Redesigning a Nanobody Surface Against a Response Regulator Receiver Protein

The nanobody covers a mostly greasy patch on its target, where two helices lie side by side next to a loop, with positively charged residues around the edge. The target is a response regulator receiver protein from Chthoniobacter, possibly one domain of a longer chain. Receiver domains of this kind typically relay signals in bacteria through phosphorylation of an aspartate. Everything reported here, structures and effects alike, was computed by a structural model; it is plausible but has not been tested by experiment.

Target sequence: MATSKILVVDDDPKLSRLVATILNRVGGYDVLEENRPFAALATARQFRPDLILLDVDMPGKDGGAISRELGDDALLSRVPVIFVTSLISKSEAGVHHGVRYLAKPVDPHLLLDTVRSLCPRFKPEPQLA
Starting nanobody sequence: QVQLVESGGGLVQPGGSLRLSCVDSRSGFRVYMSNWYRQAPGKERELVAALILDERTEYADSVKGRFTISRDNAKNTVYLQMRDLKPEDTAVYYCNLNYWDPSVDSPWGQGTQVTVSS

Co-folded model of the target and the binder:
């Protein structure tokens, strides 16, 4: 069994650190932070995450554009994505039009519960080439 | 500009006990992680204990079984109960908090001196 991998894409390193701390040290996931929005696709292809948390409030490249790039990628198109945003309230967080959201400021308990609902802590061993 | 105030340090004999306190005078900010660090003369500041989401505790190997971190949310206070103190525990101890809102600063306080005389 291998540890499930989570990529956190957020240009705010303090927020990505909070998310990564909770998911790694309490949730037990293998977590990588990417604070450069322009590098998100390349980092995701290299890291091969089982889940992506994507901040949609990033300057210079919106999360919709990154989400479309991920959805068009042959390796990453089936990886679940949770959007993190300040544009909704906590009461509006969840699933909207088939897309999953978490509101800022991030509630660490809701974060952990949401991720656990989508991504088991452990997965079958990767297939050998 | 709210500051964390550490207290409870002092001079103690080897094998003794101290309870450190760290008061956060700010209200309305939720904490996801509470930390105690220490810094001995000529050494780098090191993490001693962490309390994450009021449930997961983590300790440096050098203090496991001897130190206990806890938090009283009603008093906005973090504690470090230190038992079986050793000369190598001599240091200035600092608390540091991480908040749910990452824009909330977590400055360092003045710390509290713990001296364990051999």
């Amino acid at each position: 069994m291998a540890t499930s991998k989570i990529l956190v894409v957020d240009d705010d390193p303090k927020l990505s650190r909070l998310v990564a701390t909770i998911l790694n040290r309490v949730g037990g996931y293998d977590v990588l932070e990417e604070n450069r929005p322009f590098a998100a696709l390349a980092t995701a292809r290299q890291f091969r995450p089982d889940l992506i948390l994507l901040d949609v409030d990033m300057p210079g490249k919106d999360g919709g554009a990154i989400s479309r790039e991920l959805g068009d990628d042959a390796l990453l198109s089936r990886v679940p994505v949770i959007f993190v945003t300040s544009l909704i309230s906590k009461s509006e967080a969840g699933v909207h039009h088939g897309v999953r959201y978490l509101a800022k400021p991030v509630d660490p308990h809701l974060l952990l519960d949401t991720v656990r609902s989508l991504c088991p802590r452990f997965k079958p061993e990767p297939q050998l080439a | 500009q709210v500051q964390l105030v550490e207290s409870g340090g002092g001079l103690v004999q080897p094998g003794g006990s101290l309870r450190l306190s760290c008061v956060d005078s700010r209200s309305g900010f939720r904490v996801y992680m509470s930390n105690w660090y220490r810094q001995a003369p000529g050494k780098e500041r090191e993490l001693v204990a962490a309390l994450i989401l009021d449930e997961r505790t983590e300790y440096a190997d050098s203090v496991k079984g001897r130190f206990t971190i806890s938090r009283d949310n009603a008093k906005n206070t973090v504690y470090l109960q230190m038992r079986d103190l050793k000369p190598e525990d001599t240091a200035v101890y600092y608390c540091n908090l991480n908040y749910w809102d990452p824009s909330v600063d977590s400055p360092w306080g003045q710390g509290t001196q713990v001296t364990v005389s051999s």

Residues are numbered sequentially along each chain, not by an antibody scheme. In the starting model, the binder's Tyr32, in CDR1, lay over target residues Leu18, Thr21 and Ile22. In CDR2, Ile52 and Leu53 covered Val26 and its neighbors, with Leu53 also reaching Pro108 and His109, while Glu58 formed a salt bridge with Arg25. In CDR3, Trp100 sat against Asp107, Pro108 and His109, Pro102 rested on Lys14 and Leu15, and Asp105 formed a salt bridge with Lys14. This design was the first incumbent.

1. The first mutant combined Tyr32Ser, Leu53Phe, Glu58Pro and Pro102Arg, and it was predicted to bind far worse than the incumbent. The model could not place the new side chains with confidence, so only the old contacts can be discussed. Glu58Pro removed the charge that had paired with Arg25, and Pro102Arg brought a positive charge toward Lys14, which would probably repel it. The four effects cannot be separated. The incumbent stayed.

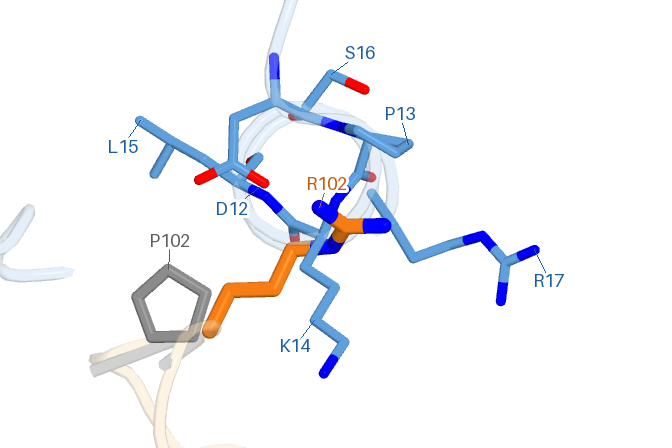
Pro102Arg near target residues Lys14 and Leu15, with the mutant laid onto the earlier design's pose; the old side chain is gray, the new one orange and the target's residues blue. In every panel, a dashed line is a polar contact in that particular model; the discussion ignores those that don't recur across predictions.

2. The next mutant carried one change, Tyr32Val, and it ranked lower than the incumbent. Tyr32 had covered Leu18, Thr21 and Ile22 on the target; valine had no reliable placement there. Valine is also greasy, but it is smaller and lacks the aromatic ring, so it probably covered less of this patch. The incumbent stayed.

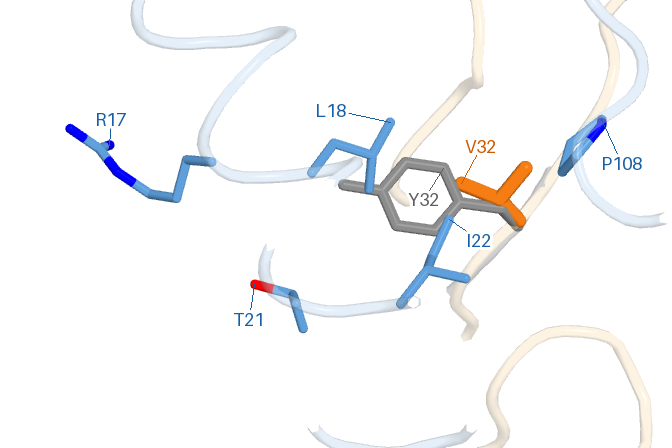
Tyr32Val beside target residues Leu18, Thr21 and Ile22.

3. Tyr32Phe, Leu53Phe, Tyr99Arg and Pro102Met came together in the following mutant, which was computed to be far less favorable than the incumbent. Tyr99 had only grazed the target's Leu18, and arginine there would place a charge beside a greasy side chain, a likely penalty. No new contact was modelled confidently, and the share of each change is unknown. The incumbent stayed.

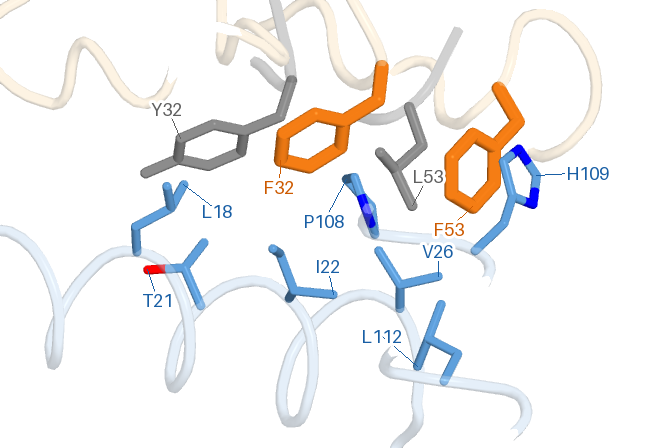
Tyr32Phe and Leu53Phe near target residues Leu18, Ile22, Val26 and Pro108.

4. Asp54Glu, a single change in CDR2, was favored by the calculation over the incumbent. Neither the aspartate nor the glutamate held a lasting contact with the target, and the negative charge was kept while the side chain grew slightly longer. The contacts therefore do not explain the gain. Glu54 was carried forward in the new incumbent.

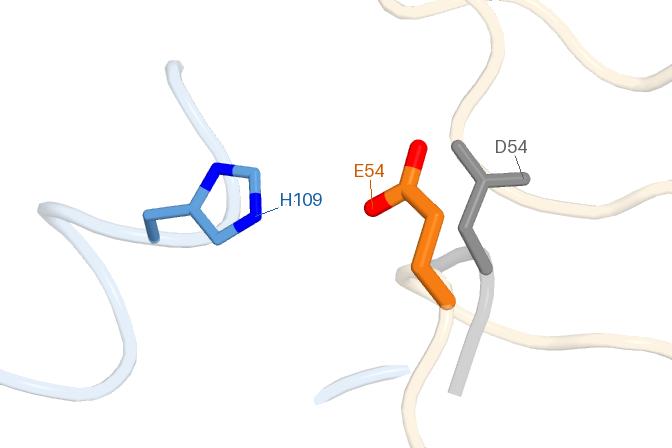
Asp54Glu, drawn with target residue His109.

5. Another mutant brought Tyr32Phe, Glu54Asp, Arg56His and Tyr99Phe, and it was predicted to bind far worse than the incumbent. Glu54Asp undid the change just adopted. The side chain of Arg56 had hydrogen-bonded to the backbone of the target's Arg25, and both tyrosines lost their polar hydroxyl groups. That loss of polarity may have contributed, but the new side chains had no dependable placement and the changes were not tested apart. The incumbent stayed.

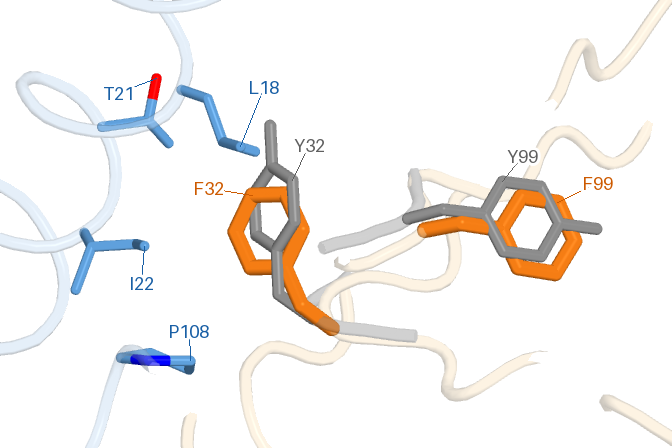
Tyr32Phe and Tyr99Phe near target residues Leu18, Thr21 and Ile22.

6. Leu53Ile, Glu55Gln, Asp101Phe and Pro102Ser formed a mutant that ranked far below the incumbent. Before the changes, Leu53 covered Ile22, Val26 and Pro108, and Pro102 lay on Lys14 and Leu15; Glu55 and Asp101 made only slight contact, with Val26 and Pro105. Serine is smaller and more polar than proline, so it was probably a poorer cover for Leu15. The poses were uncertain, and no single change can be blamed. The incumbent stayed.

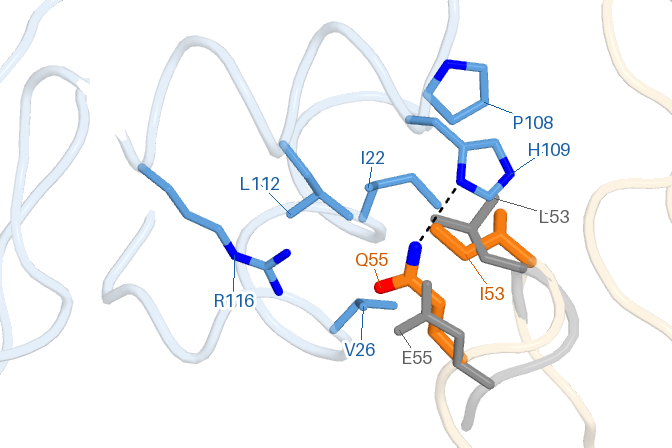
Leu53Ile and Glu55Gln near target residues Ile22, Val26, Pro108 and His109.

7. Asn98Asp and Pro102Val were made together, and the pair was computed to be favorable relative to the incumbent. Val102 kept the contacts with Lys14 and Leu15 and added one with Leu18, a sensible match between greasy side chains. Residue 98 had no lasting contact before or after, and Leu53 lost its hold on Val26. The valine is a plausible source of the gain, though not an isolated one. Asp98 and Val102 joined Glu54 in the new incumbent.

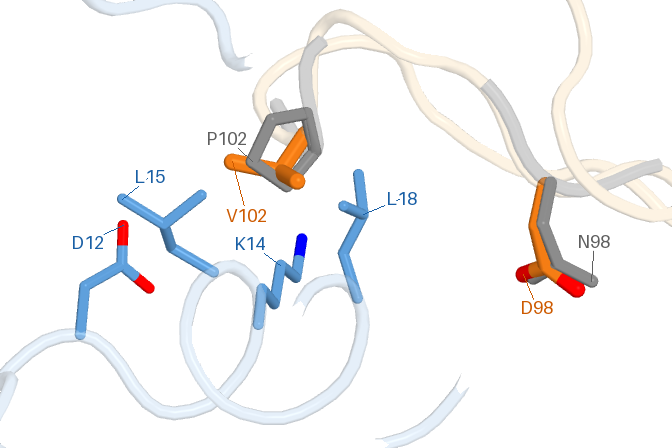
Asn98Asp and Pro102Val near target residues Lys14, Leu15 and Leu18.

8. Phe29Leu, Arg30Gly, Glu58Asp and Trp100Asn made up the next mutant, which was predicted to bind better than the incumbent. Asp58 kept the salt bridge with Arg25. Asn100 touched only Pro108, where the tryptophan had also met Asp107 and His109, yet Leu53 regained Val26 and Asp101 settled against Pro105. Replacing a bulky side chain with a small one may have let its neighbors sit closer. Residues 29 and 30 made no lasting contact, and their effects are unknown. All four changes were carried forward.

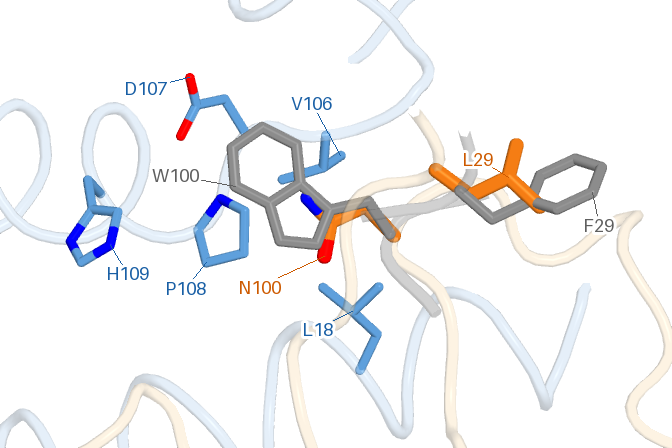
Phe29Leu and Trp100Asn near target residues Asp107, Pro108 and His109.

9. With Tyr32Trp and Asp105Trp, the mutant was strongly disfavored by the calculation against the incumbent. Trp32 still covered Leu18, Thr21 and Ile22, but Trp105 only brushed Lys14, where Asp105 had formed a salt bridge. Ile52 also lost Thr21, and Val102 lost Leu18. Loss of the charge pairing is one likely cause, although the larger ring at position 32 may have contributed. The incumbent stayed.

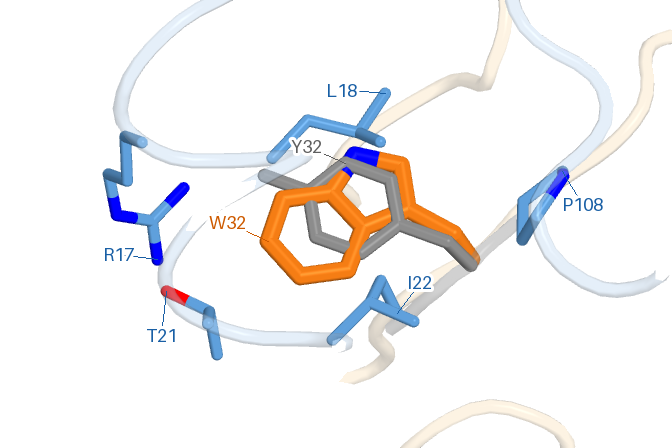
Tyr32Trp near target residues Leu18, Thr21 and Ile22.

10. Leu53Ile and Tyr99Asp together ranked far lower than the incumbent. Ile53 kept Val26, Pro108 and His109 but lost Ile22. Asp99 still made only slight contact with Leu18, and a negative charge beside that greasy residue was probably unwelcome. The two effects cannot be told apart. The incumbent stayed.

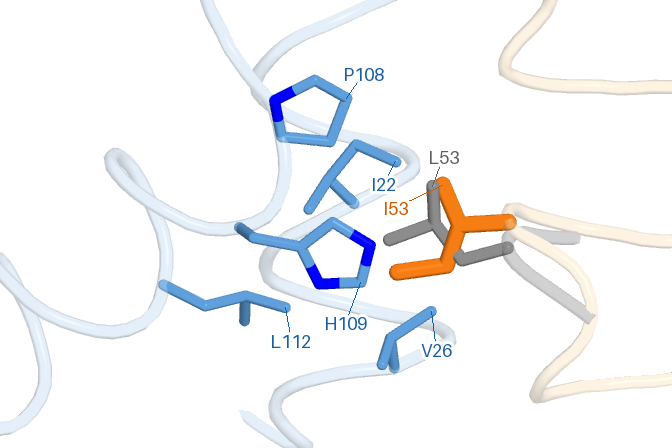
Leu53Ile near target residues Ile22, Val26, Pro108 and His109.

11. Ile52Thr, Arg56Lys, Asn100Arg and Asp105Gly were combined in a mutant predicted to bind far worse than the incumbent. Ile52 had covered Thr21, Arg25 and Val26, and Asp105 had paired with Lys14. Threonine is more polar than isoleucine, and glycine has no charge to offer, so both contacts were probably weakened. The model gave no trustworthy new placement, and the blame stays shared. The incumbent stayed.

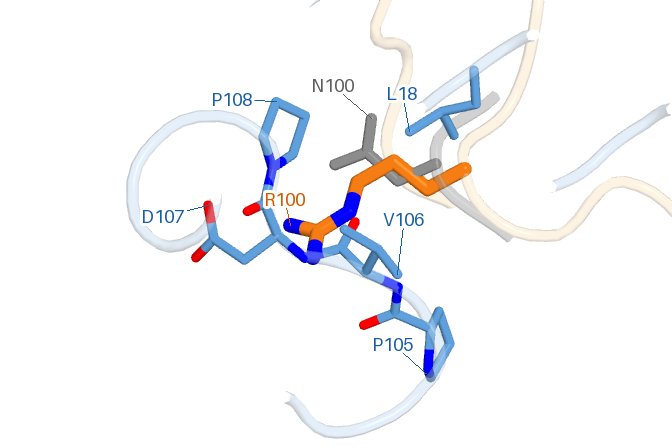
Asn100Arg near target residues Pro105, Asp107 and Pro108, with the mutant laid onto the earlier design's pose.

12. Arg56His and Asn100Trp gave a mutant computed to be far less favorable than the incumbent. On paper it gained contacts: His56 hydrogen-bonded through its side chain to the backbone of Arg25 while still lying against that residue, and Trp100 again met Asp107, Pro108 and His109. The contacts do not explain the drop, which shows that more contacts need not mean a better prediction. The incumbent stayed.

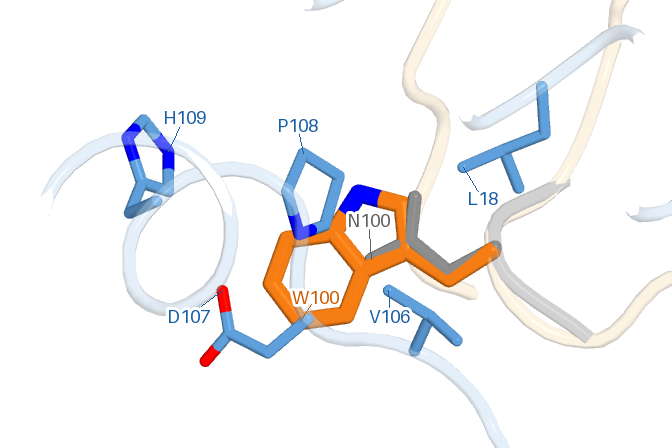
Asn100Trp near target residues Asp107, Pro108 and His109.

13. Tyr32Leu came with Asn100Phe, and this mutant was predicted to bind far worse than the incumbent. Neither new side chain was placed with confidence. Leucine is greasy but has no aromatic ring, so it may have been a weaker cover for Leu18, Thr21 and Ile22; the part played by Phe100 is unresolved. The incumbent stayed.

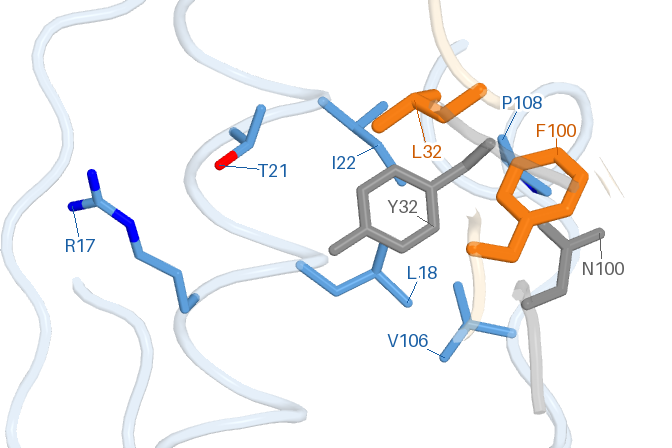
Tyr32Leu and Asn100Phe near target residues Leu18, Thr21, Ile22 and Pro108.

14. Leu53Met, Arg56Lys, Asp58Ser and Asp105Glu together ranked about level with the incumbent. Met53 kept all of leucine's contacts and added Leu112, while Lys56 moved from Arg25 to Val26. Both salt bridges disappeared: Ser58 only grazed Arg25, and Glu105 held no lasting contact. The added greasy contact may have offset the lost charge pairing, but the mixture hides the individual effects. With no clear gain, the incumbent stayed.

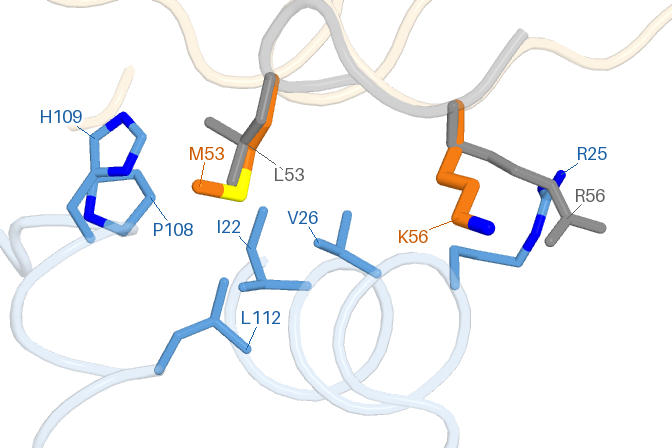
Leu53Met and Arg56Lys near target residues Arg25, Val26, Pro108 and Leu112.

15. Leu53Lys and Asn100Lys formed a mutant that was heavily disfavored by the calculation relative to the incumbent. Leu53 had covered Ile22, Val26, Pro108 and His109, and a charged lysine is poorly suited to such a greasy pocket. That is the likeliest reason, though the new poses were unreliable and Lys100 may also have done harm. The incumbent stayed.

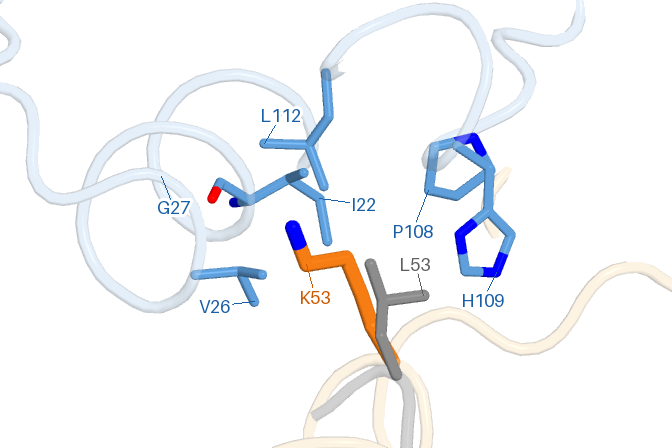
Leu53Lys near target residues Ile22, Val26, Pro108 and His109, with the mutant laid onto the earlier design's pose.

16. Leu53Phe, this time alone, was predicted to bind worse than the incumbent. Phe53 kept all of leucine's contacts and added Leu112, but Ile52 lost Thr21. The larger ring may have disturbed its neighbor, so the extra contact did not pay off. The incumbent stayed.

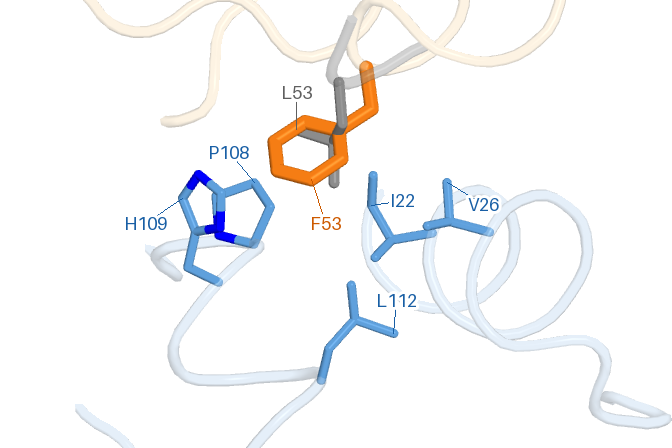
Leu53Phe near target residues Ile22, Val26, Pro108, His109 and Leu112.

The overall best was therefore the mutant from paragraph 8, which carried Leu29, Gly30, Glu54, Asp58, Asp98, Asn100 and Val102. It was predicted to bind far better than the starting design, with moderate confidence in its modelled interface.

Best nanobody sequence: QVQLVESGGGLVQPGGSLRLSCVDSRSGLGVYMSNWYRQAPGKERELVAALILEERTDYADSVKGRFTISRDNAKNTVYLQMRDLKPEDTAVYYCNLDYNDVSVDSPWGQGTQVTVSS

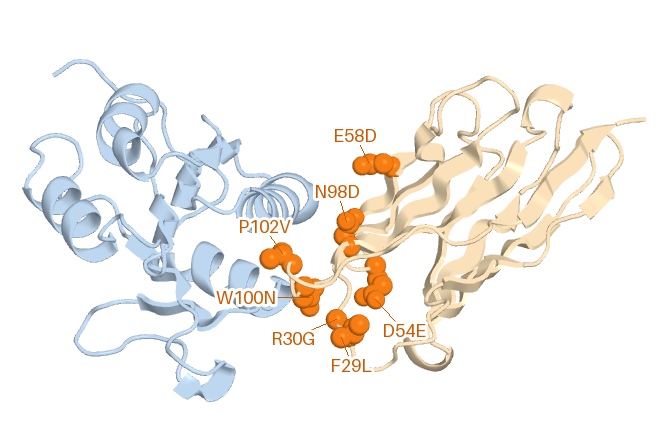
The whole complex, with the target in pale blue, the nanobody in pale orange and the side chains that differ from the start as orange spheres.

What does this target want from a binder? The predictions favor a greasy core with charge pairing at its edges. At position 32, they favor tyrosine over Leu18, Thr21 and Ile22. Valine alone ranked lower, while phenylalanine, tryptophan, leucine and serine were tried only in losing combinations. At position 53, they favor a medium-sized greasy side chain against Ile22, Val26, Pro108 and His109. Leucine served best, methionine appeared in a mutant that held level, and phenylalanine alone was worse. Lysine and isoleucine fell only in mixed company, though lysine's charge is a plausible fault.

Position 102 appears to suit a compact greasy residue, such as valine, over Lys14, Leu15 and Leu18. Position 100 seems to suit small, polar asparagine, since every larger replacement tried there came in a mutant that ranked far lower. Ile52 is worth keeping against Thr21, Arg25 and Val26, although its only replacement was tested among other changes.

At the edges, acidic residues at 58 and 105 can pair with Arg25 and Lys14. Their value remains uncertain, because one mutant lost both salt bridges and still held level. Glu54 was favored on its own without a contact to explain it. The predictions advise against placing charge on the greasy center or filling space simply to add contacts.